# Designing a minibinder against a MORN variant repeat protein

The target was a MORN variant repeat protein from Magnetococcus.

Target sequence: MLLSFLSKRQRHGLVALLLGLLLTGCGPTEFSDLEMRGGRAYLKNSAVPYTGPVVAFFPSDEEGGERQIYMEGGFANGLRDGTWTTYRTNGGKIEDKYVLGRRNGTIKRFDARGKVRSEESYFNGRRHGGAVYYNEDGGVARNLYYQEGNLRAYPSPARRTMIEDKMKEGPDSDLLDIK

Starting binder sequence: KEKKMLKVLKLLDKIFDILLDEGDPDELMEFEEHQEELKAELEKAVDEAEDGVVEVEFNGKTYRFELE

Here is the predicted structure of the unmutated complex.
């Protein structure tokens, strides 16, 4: 990350954006400020689908404490768009990617130690492309490939043998990798 | 309230960790697609807990936890 490359103009722009929000009497848009109409998100009292960022905070068991983000993302014309992150109570997280309200891109799941435990590729809401699952120690536990939601290939010879055996069992067989 | 919801979220995360360790992509997808339903069931299970034990069924599996 090249955070140090941000210019004073870029920082002043961010500050001006935040000050503009404060001057209008609203903080960051929260999930609770939105309502769903016909599959699209709207600010209450708006006739136009919402475009912009959104946050939700963890419940707090302490009055006046700092609020921690539970979920953050964005909408474009009322549909989820871009990166959506859900934070876990134990420090883990899930990073989703959306285009036009559907998962599109690589979805990553992190454990409490910050290690990536899975990476799954999606296209238009369906698993499509690689899917890698990691053991707690960081080794690869499964390495799968999908096309339009269907498991198509396994990357290792041992897994190929198992796929071939499962295919002999017929259409009901589980095509998922064996641990 | 907020304290109960935090308990629910912690239980939800414990289930997620179990599923993540098992590494079953279909179960993880089911979990993520049905999180709101599971949260509601966990809320009910927390309300009905006896001796601090919460039990919930999800996707054909039964999960048991002790509340702290």
């Amino acid at each position: 990350m090249l955070l140090s490359f941000l210019s004073k103009r870029q920082r002043h722009g961010l500050v001006a954006l935040l000050l503009g929000l404060l001057l209008t009497g609203c903080g960051p848009t929260e999930f609770s400020d939105l309502e769903m109409r016909g599959g699209r998100a709207y600010l209450k009292n708006s006739a136009v689908p919402y475009t912009g960022p959104v946050v939700a905070f963890f419940p707090s068991d302490e009055e006046g404490g700092e609020r921690q983000i539970y979920m953050e993302g964005g909408f474009a014309n009322g549909l989820r768009d871009g990166t959506w992150t859900t934070y876990r109570t134990n420090g883990g997280k899930i990073e989703d990617k959306y285009v036009l309200g559907r998962r599109n891109g690589t979805i990553k799941r992190f454990d409490a130690r910050g290690k990536v435990r899975s990476e799954e590729s999606y296209f238009n809401g369906r698993r499509h492309g690689g899917a890698v699952y990691y053991n707690e120690d960081g080794g690869v536990a499964r390495n799968l490939y999908y096309q339009e939601g269907n498991l198509r290939a396994y990357p290792s010879p041992a897994r190929r043998t198992m796929i071939e055996d499962k295919m002999k069992e017929g259409p009901d067989s589980d095509l998922l990798d064996i641990k | 309230k907020e304290k109960k919801m935090l308990k629910v979220l912690k239980l939800l995360d414990k289930i997620f960790d179990i599923l993540l360790d098992e590494g079953d992509p279909d179960e993880l997808m089911e979990f993520e697609e049905h999180q709101e339903e599971l949260k509601a069931e966990l809320e009910k299970a927390v309300d009905e807990a006896e001796d601090g034990v919460v039990e919930v069924e999800f996707n054909g599996k039964t999960y048991r936890f002790e509340l702290e």

All structures and binding outcomes described here were computed, and none was measured.

Step 1. The predicted affinity conferred by Leu9Ile/Phe16Glu, both in the binder's first helix, roughly equaled that of the starting design. Ile9 lay against the target's loop residues Phe58 and Pro59, as leucine had. Phe16 had rested on the target's Arg88, Ile94 and Arg109, whereas Glu16 formed salt bridges with the arginines and left Ile94. Charge pairing may have offset the lost nonpolar contact here, although the substitutions were not separated. The starting design remained the best design so far.

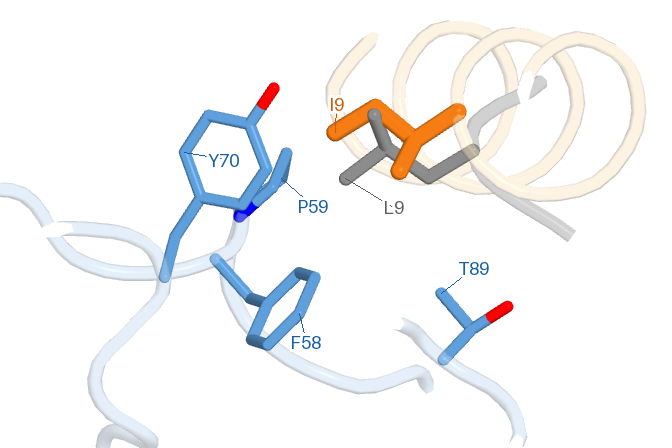
Leu9Ile near target Phe58 and Pro59, with the old side chain in gray, the new one in orange and target residues in blue. These views use one predicted model apiece and draw its polar contacts as dashes; the text follows the consensus of the predictions, so the two can differ.

Step 2. For the binder carrying Leu9Ile/Met29Glu/Glu32Thr, the predicted association with the target was favored over the best design so far. Ile9 again kept leucine's contacts. In the second helix, Met29 had only grazed target Arg127, while Glu29 lay along it and formed a salt bridge. Thr32 replaced glutamate's salt bridges to target Arg103 and Arg109 with a hydrogen bond to Arg109. Nearby, binder Glu33 paired with Arg103, the backbone of Leu28 hydrogen-bonded to Arg109, and Phe31 met target Ile94. The second helix apparently sat better as a whole, but no single substitution could be credited. All three were carried forward.

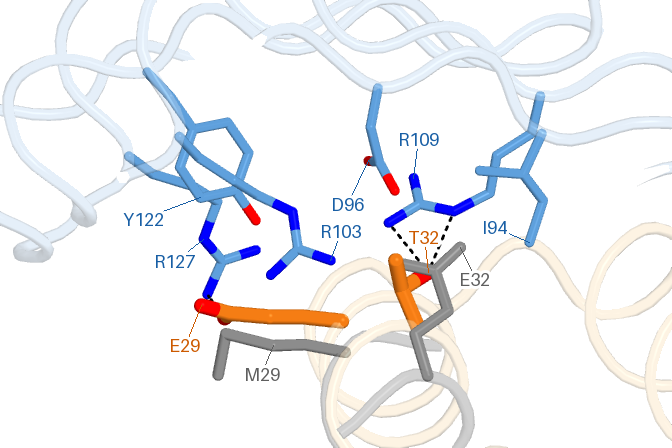
Glu32Thr and Met29Glu with target Arg103, Arg109 and Arg127.

Step 3. The Asp24Ser variant was predicted to bind more strongly than the best design so far. Position 24 lay in the loop between the first and second helices, and both side chains only brushed target Arg142, so the contacts did not explain the gain. Serine often caps the start of a helix, but so does aspartate. Ser24 was carried forward.

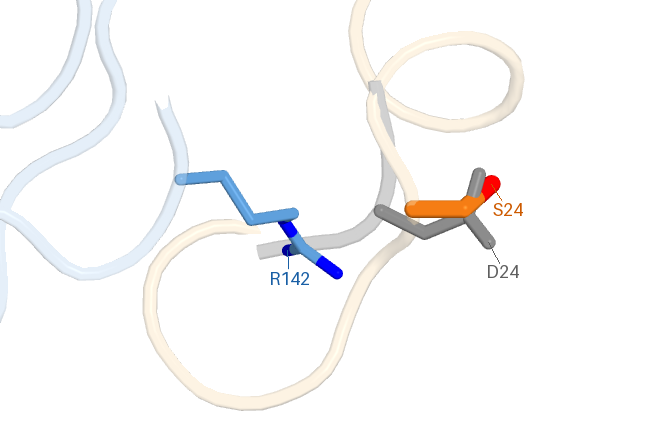
Asp24Ser beside target Arg142.

Step 4. The modelled affinity conferred by Leu12Tyr/Asp13Glu/Glu29Asp trailed that of the best design so far, and the binder adopted a different pose. In the first helix, Leu12 had grazed target Arg88, and Tyr12 grazed Tyr70 instead. Glu13 preserved aspartate's interactions with target Arg88 and Thr89 and added a backbone hydrogen bond to Arg88. Asp29 paired with target Arg103, giving up glutamate's contacts with Arg127 and Tyr122. The shorter acid may have lacked the necessary reach, though the new pose and the accompanying substitutions left this uncertain. None was kept.

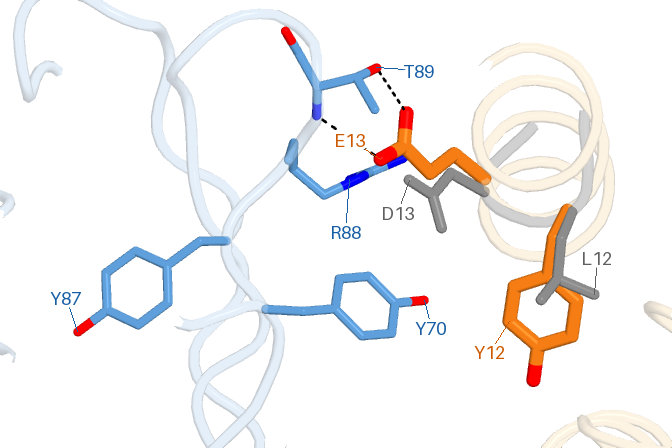
Asp13Glu and Leu12Tyr near target Tyr70, Arg88 and Thr89, with the old binder laid onto the new pose.

Step 5. With Met5Phe/Asp17Asn/Glu33Lys, the predicted association was strongly disfavored relative to the best design so far. The binder could not be placed reliably, so only the old contacts offered clues. In the first helix, Met5 had rested against target Pro59, and Asp17 had hydrogen-bonded to Asn90. In the second, Glu33 had paired with target Arg103. Putting a positive lysine opposite that arginine was a plausible cause, but the bulkier ring or the neutralized aspartate could also have contributed. The set was discarded.

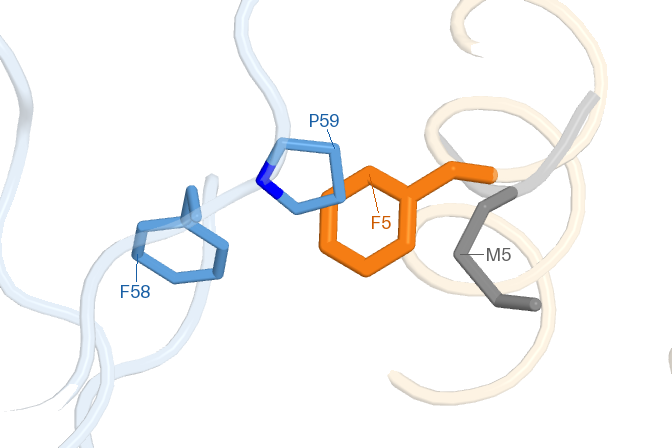
Met5Phe near target Phe58 and Pro59, with the variant laid onto the earlier design's pose.

Step 6. The Glu33Asp/Gln35Glu variant was computed to bind more strongly than the best design so far. Both positions lay in the second helix. Asp33 maintained the salt bridge to target Arg103 with a shorter side chain, while Glu35 turned glutamine's hydrogen bond to target Arg88 into a salt bridge. Extra negative charge probably suited this arginine-rich surface, although the gain could be assigned only to the pair. Both were carried forward.

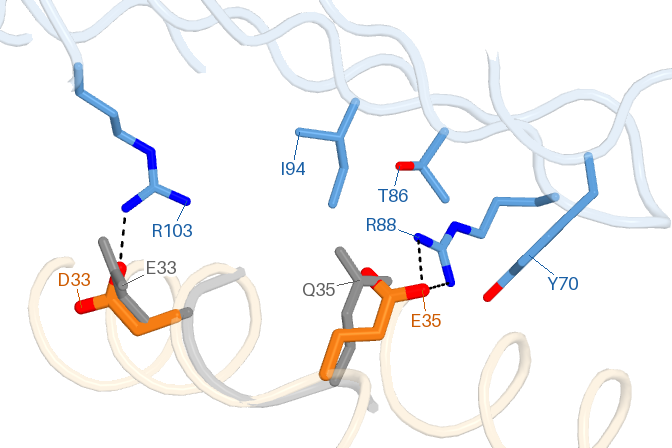
Gln35Glu and Glu33Asp with target Arg88 and Arg103.

Step 7. The predicted affinity conferred by Asp21Asn fell far below that of the best design so far. At the end of the first helix, Asp21 had formed a salt bridge with target Arg117, and asparagine offered only a hydrogen bond. Because the two side chains are nearly the same size and shape, this single substitution suggested that the charge itself mattered. Asp21 stayed.

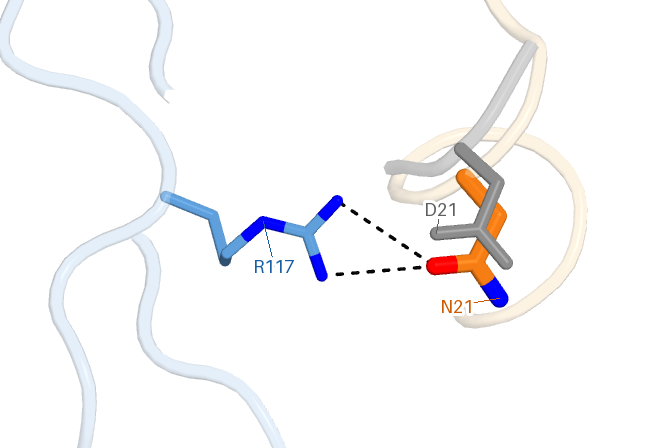
Asp21Asn beside target Arg117.

Step 8. For the binder carrying Phe16Glu/Pro25Val, the modelled association was heavily disfavored relative to the best design so far. Glu16 again traded the ring's contacts for salt bridges to target Arg88 and Arg109. At the start of the second helix, Val25 touched target Tyr133 and Arg142 as proline had, but lacked its backbone hydrogen bond to Arg127. The pose shifted: binder Glu29 reached target Tyr146, and Asp33 reached Tyr122 and Arg127. Meanwhile, binder Ile9, Leu20 and Asp26 lost hold of target Phe58, Asp111 and Arg127, respectively. The new polar contacts apparently did not make up for the losses, and neither substitution was kept.

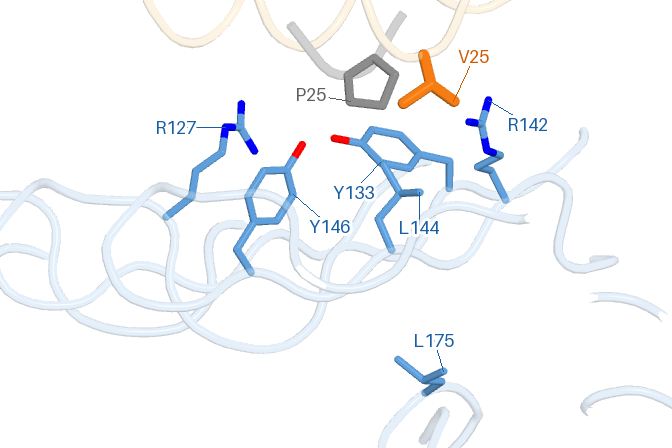
Pro25Val among target Arg127, Tyr133 and Arg142.

Step 9. The Glu27Asp/Leu28Tyr variant was predicted to bind far less strongly than the best design so far, and no dependable complex emerged. Early in the second helix, Glu27 had made no lasting contact with the target. Leu28 had nestled against target Arg109 and Tyr133, with its backbone hydrogen-bonded to Arg109. Tyrosine may have been too large for that space, though aspartate's lower helix propensity could also have mattered. Both were dropped.

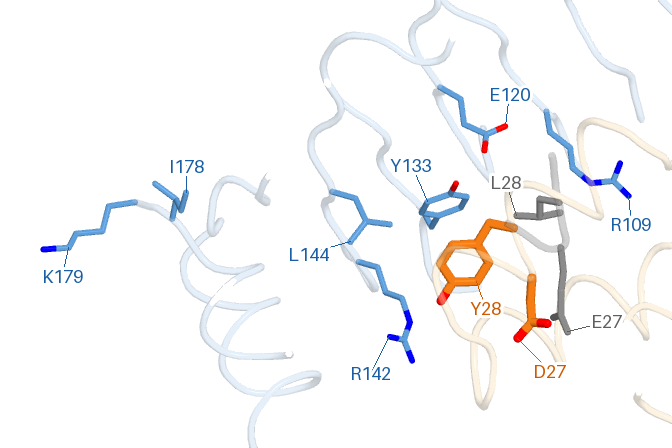
Leu28Tyr and Glu27Asp near target Arg109 and Tyr133.

Step 10. The computed affinity conferred by Pro25Val alone trailed that of the best design so far by a wide margin. No trustworthy placement was found to compare with proline's contacts to target Arg127, Tyr133 and Arg142. Valine had still reached Tyr133 and Arg142 in step 8, so nonpolar contact was probably only part of proline's role. Its ring restrains the backbone and suits the first turn of a helix, which may have positioned its carbonyl for Arg127. Pro25 stayed.

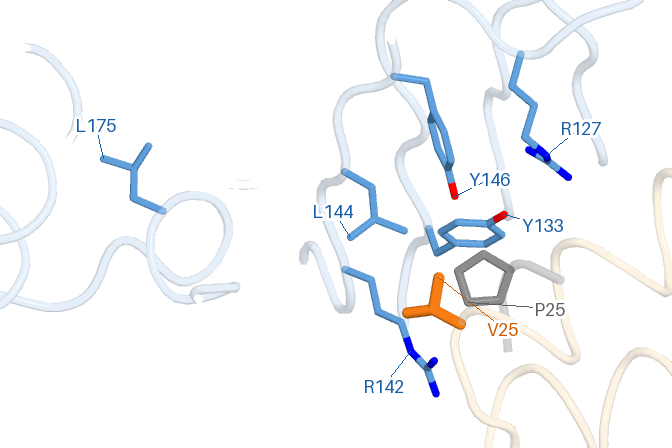
Pro25Val with target Arg127, Tyr133, Arg142 and Leu144.

Step 11. With Phe16Glu/Asp21Asn, the predicted association was much less favorable than for the best design so far. Glu16 lay against target Arg88 and formed salt bridges with it and Arg109, but abandoned Ile94. Asn21 again reduced the salt bridge with target Arg117 to a hydrogen bond. Elsewhere, binder Asp17 lost target Asn90, Asp26 lost Arg127, and the Leu28 backbone lost Arg109, suggesting that both helices had loosened. Since Asp21Asn had been costly by itself, the share due to Glu16 was unclear. Neither was kept.

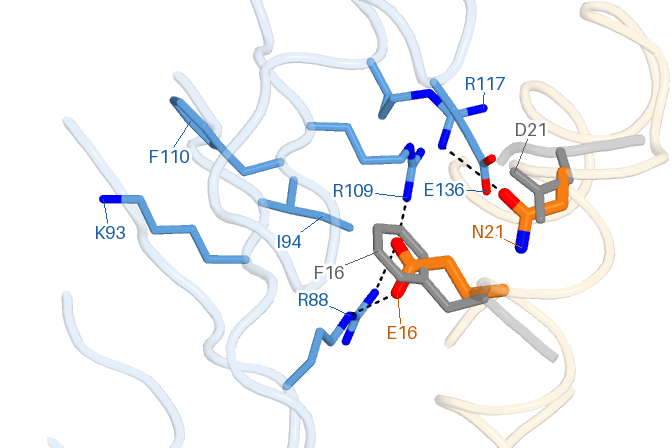
Phe16Glu and Asp21Asn with target Arg88, Ile94, Arg109 and Arg117.

Step 12. The variant with only Phe16Glu was expected to bind far less strongly than the best design so far, and its position on the target was unresolved. The phenyl ring had covered target Ile94 and lain against Arg88 and Arg109, whose long side chains offer surface for packing as well as charge. Glutamate probably could not fill that role. The near tie in step 1 had come in the starting design and alongside Leu9Ile, so the cost apparently depended on the rest of the binder. Phe16 stayed.

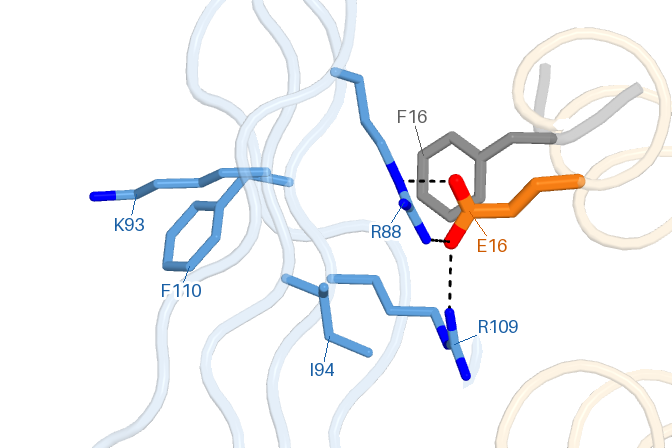
Phe16Glu with target Arg88, Ile94 and Arg109.

Step 13. The predicted affinity conferred by Lys7Tyr/Phe16Glu lay far below that of the best design so far. Neither lysine nor tyrosine at position 7, in the first helix, engaged the target consistently. Glu16 once more replaced the ring's packing with salt bridges to target Arg88 and Arg109, while binder Glu2, Leu20 and Asp26 lost contact with target Pro59, Asp111 and Arg127, respectively. Given step 12, removing the ring was probably enough to account for the decline. The pair was discarded.

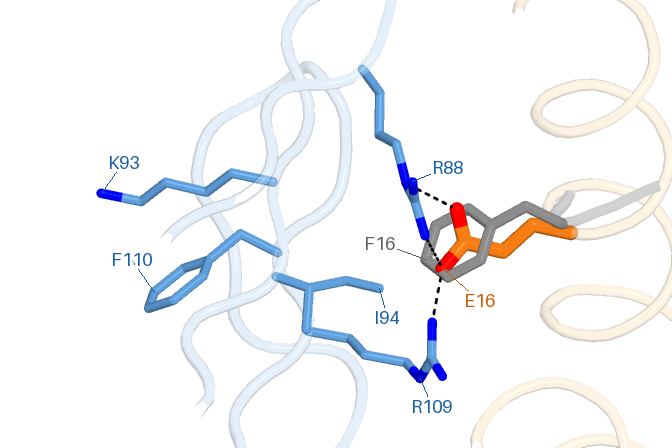
Phe16Glu near target Arg88, Lys93, Ile94 and Arg109.

Step 14. For the binder carrying Asp21Asn/Pro25Val, the computed association was strongly disfavored relative to the best design so far, with no reliable binding arrangement. The substitutions flanked the binder's loop, removing the charge that had paired with target Arg117 and the proline that had met Arg127, Tyr133 and Arg142. Each had been damaging alone, and combining them brought no rescue. Neither was kept.

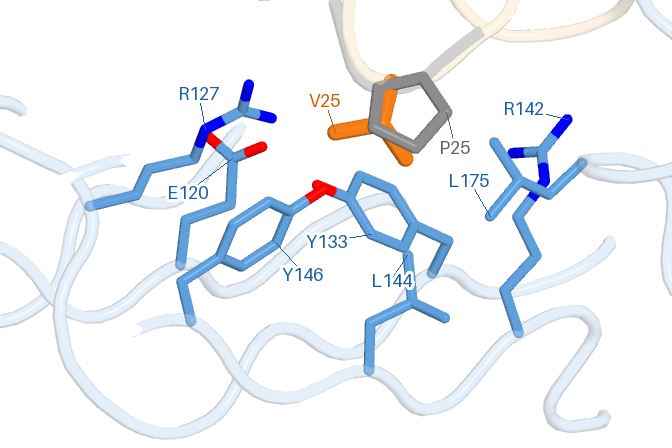
Pro25Val near target Arg127, Tyr133 and Arg142, with the variant laid onto the earlier design's pose.

Step 15. The Asp26Leu variant was predicted to bind much less strongly than the best design so far and could not be positioned with confidence. Near the start of the second helix, Asp26 had formed a salt bridge with target Arg127, which leucine cannot do. The same bridge had disappeared in steps 8, 11 and 13, consistent with its helping to anchor this end of the helix. Asp26 stayed.

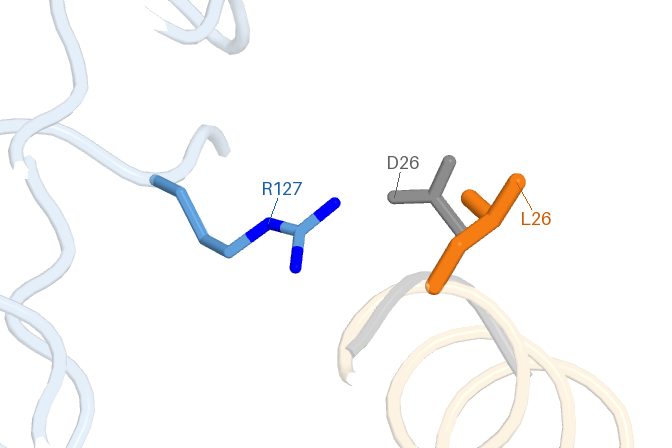
Asp26Leu beside target Arg127, with the variant laid onto the earlier design's pose.

Step 16. The modelled affinity conferred by Leu28Asp fell well short of that of the best design so far, a large loss. Asp28 retained the backbone hydrogen bond to target Arg109 but lost leucine's packing against Arg109 and Tyr133, and binder Glu29 no longer hydrogen-bonded to target Tyr122. Despite the neighboring arginine, the acid formed no salt bridge. Together with step 9, this suggested a site suited to a medium-sized nonpolar side chain. Leu28 stayed.

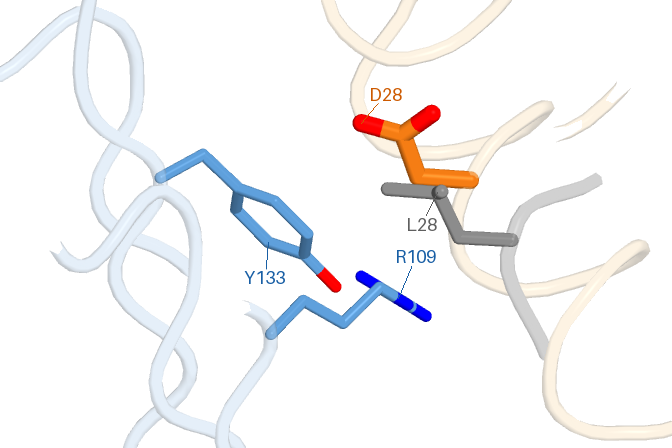
Leu28Asp with target Arg109 and Tyr133.

The best design overall came from step 6 and carried Leu9Ile/Asp24Ser/Met29Glu/Glu32Thr/Glu33Asp/Gln35Glu. It was predicted to bind far better than the starting design, with a confidently modelled interface.

Final binder sequence: KEKKMLKVIKLLDKIFDILLDEGSPDELEEFTDHEEELKAELEKAVDEAEDGVVEVEFNGKTYRFELE

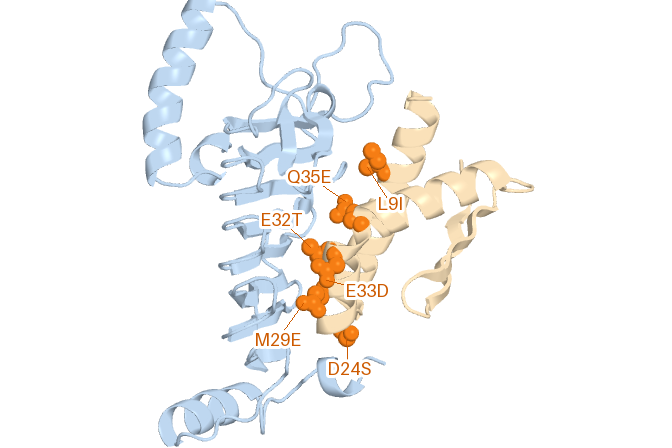
The whole final complex, with the target in pale blue, the binder in pale orange and side chains that differ from the start as orange spheres.

The predictions favored a binder that met this target's arginines with both charge and packing. Acids at binder positions 21 and 26, facing target Arg117 and Arg127, had the clearest support. The favored design also paired Asp13 and Glu35 with target Arg88, Glu29 with Arg127, and Asp33 with Arg103, although these were never tested singly. Among the acids, it kept Phe16 against target Arg88, Ile94 and Arg109, Pro25 against Tyr133 and Arg142, and Leu28 against Arg109 and Tyr133.

Further nonpolar contact came from binder Met5 and Ile9 at the target's Phe58 and Pro59 loop, Leu20 near Arg109 and Arg117, and Phe31 at Ile94. Serine was preferred to aspartate at binder position 24, and Thr32 supplied a hydrogen bond to target Arg109. In the improved binder, the predictions argued against neutralizing Asp21 or Asp26, exchanging Pro25 for valine, or replacing Phe16 or Leu28 with an acid, even with an arginine close by.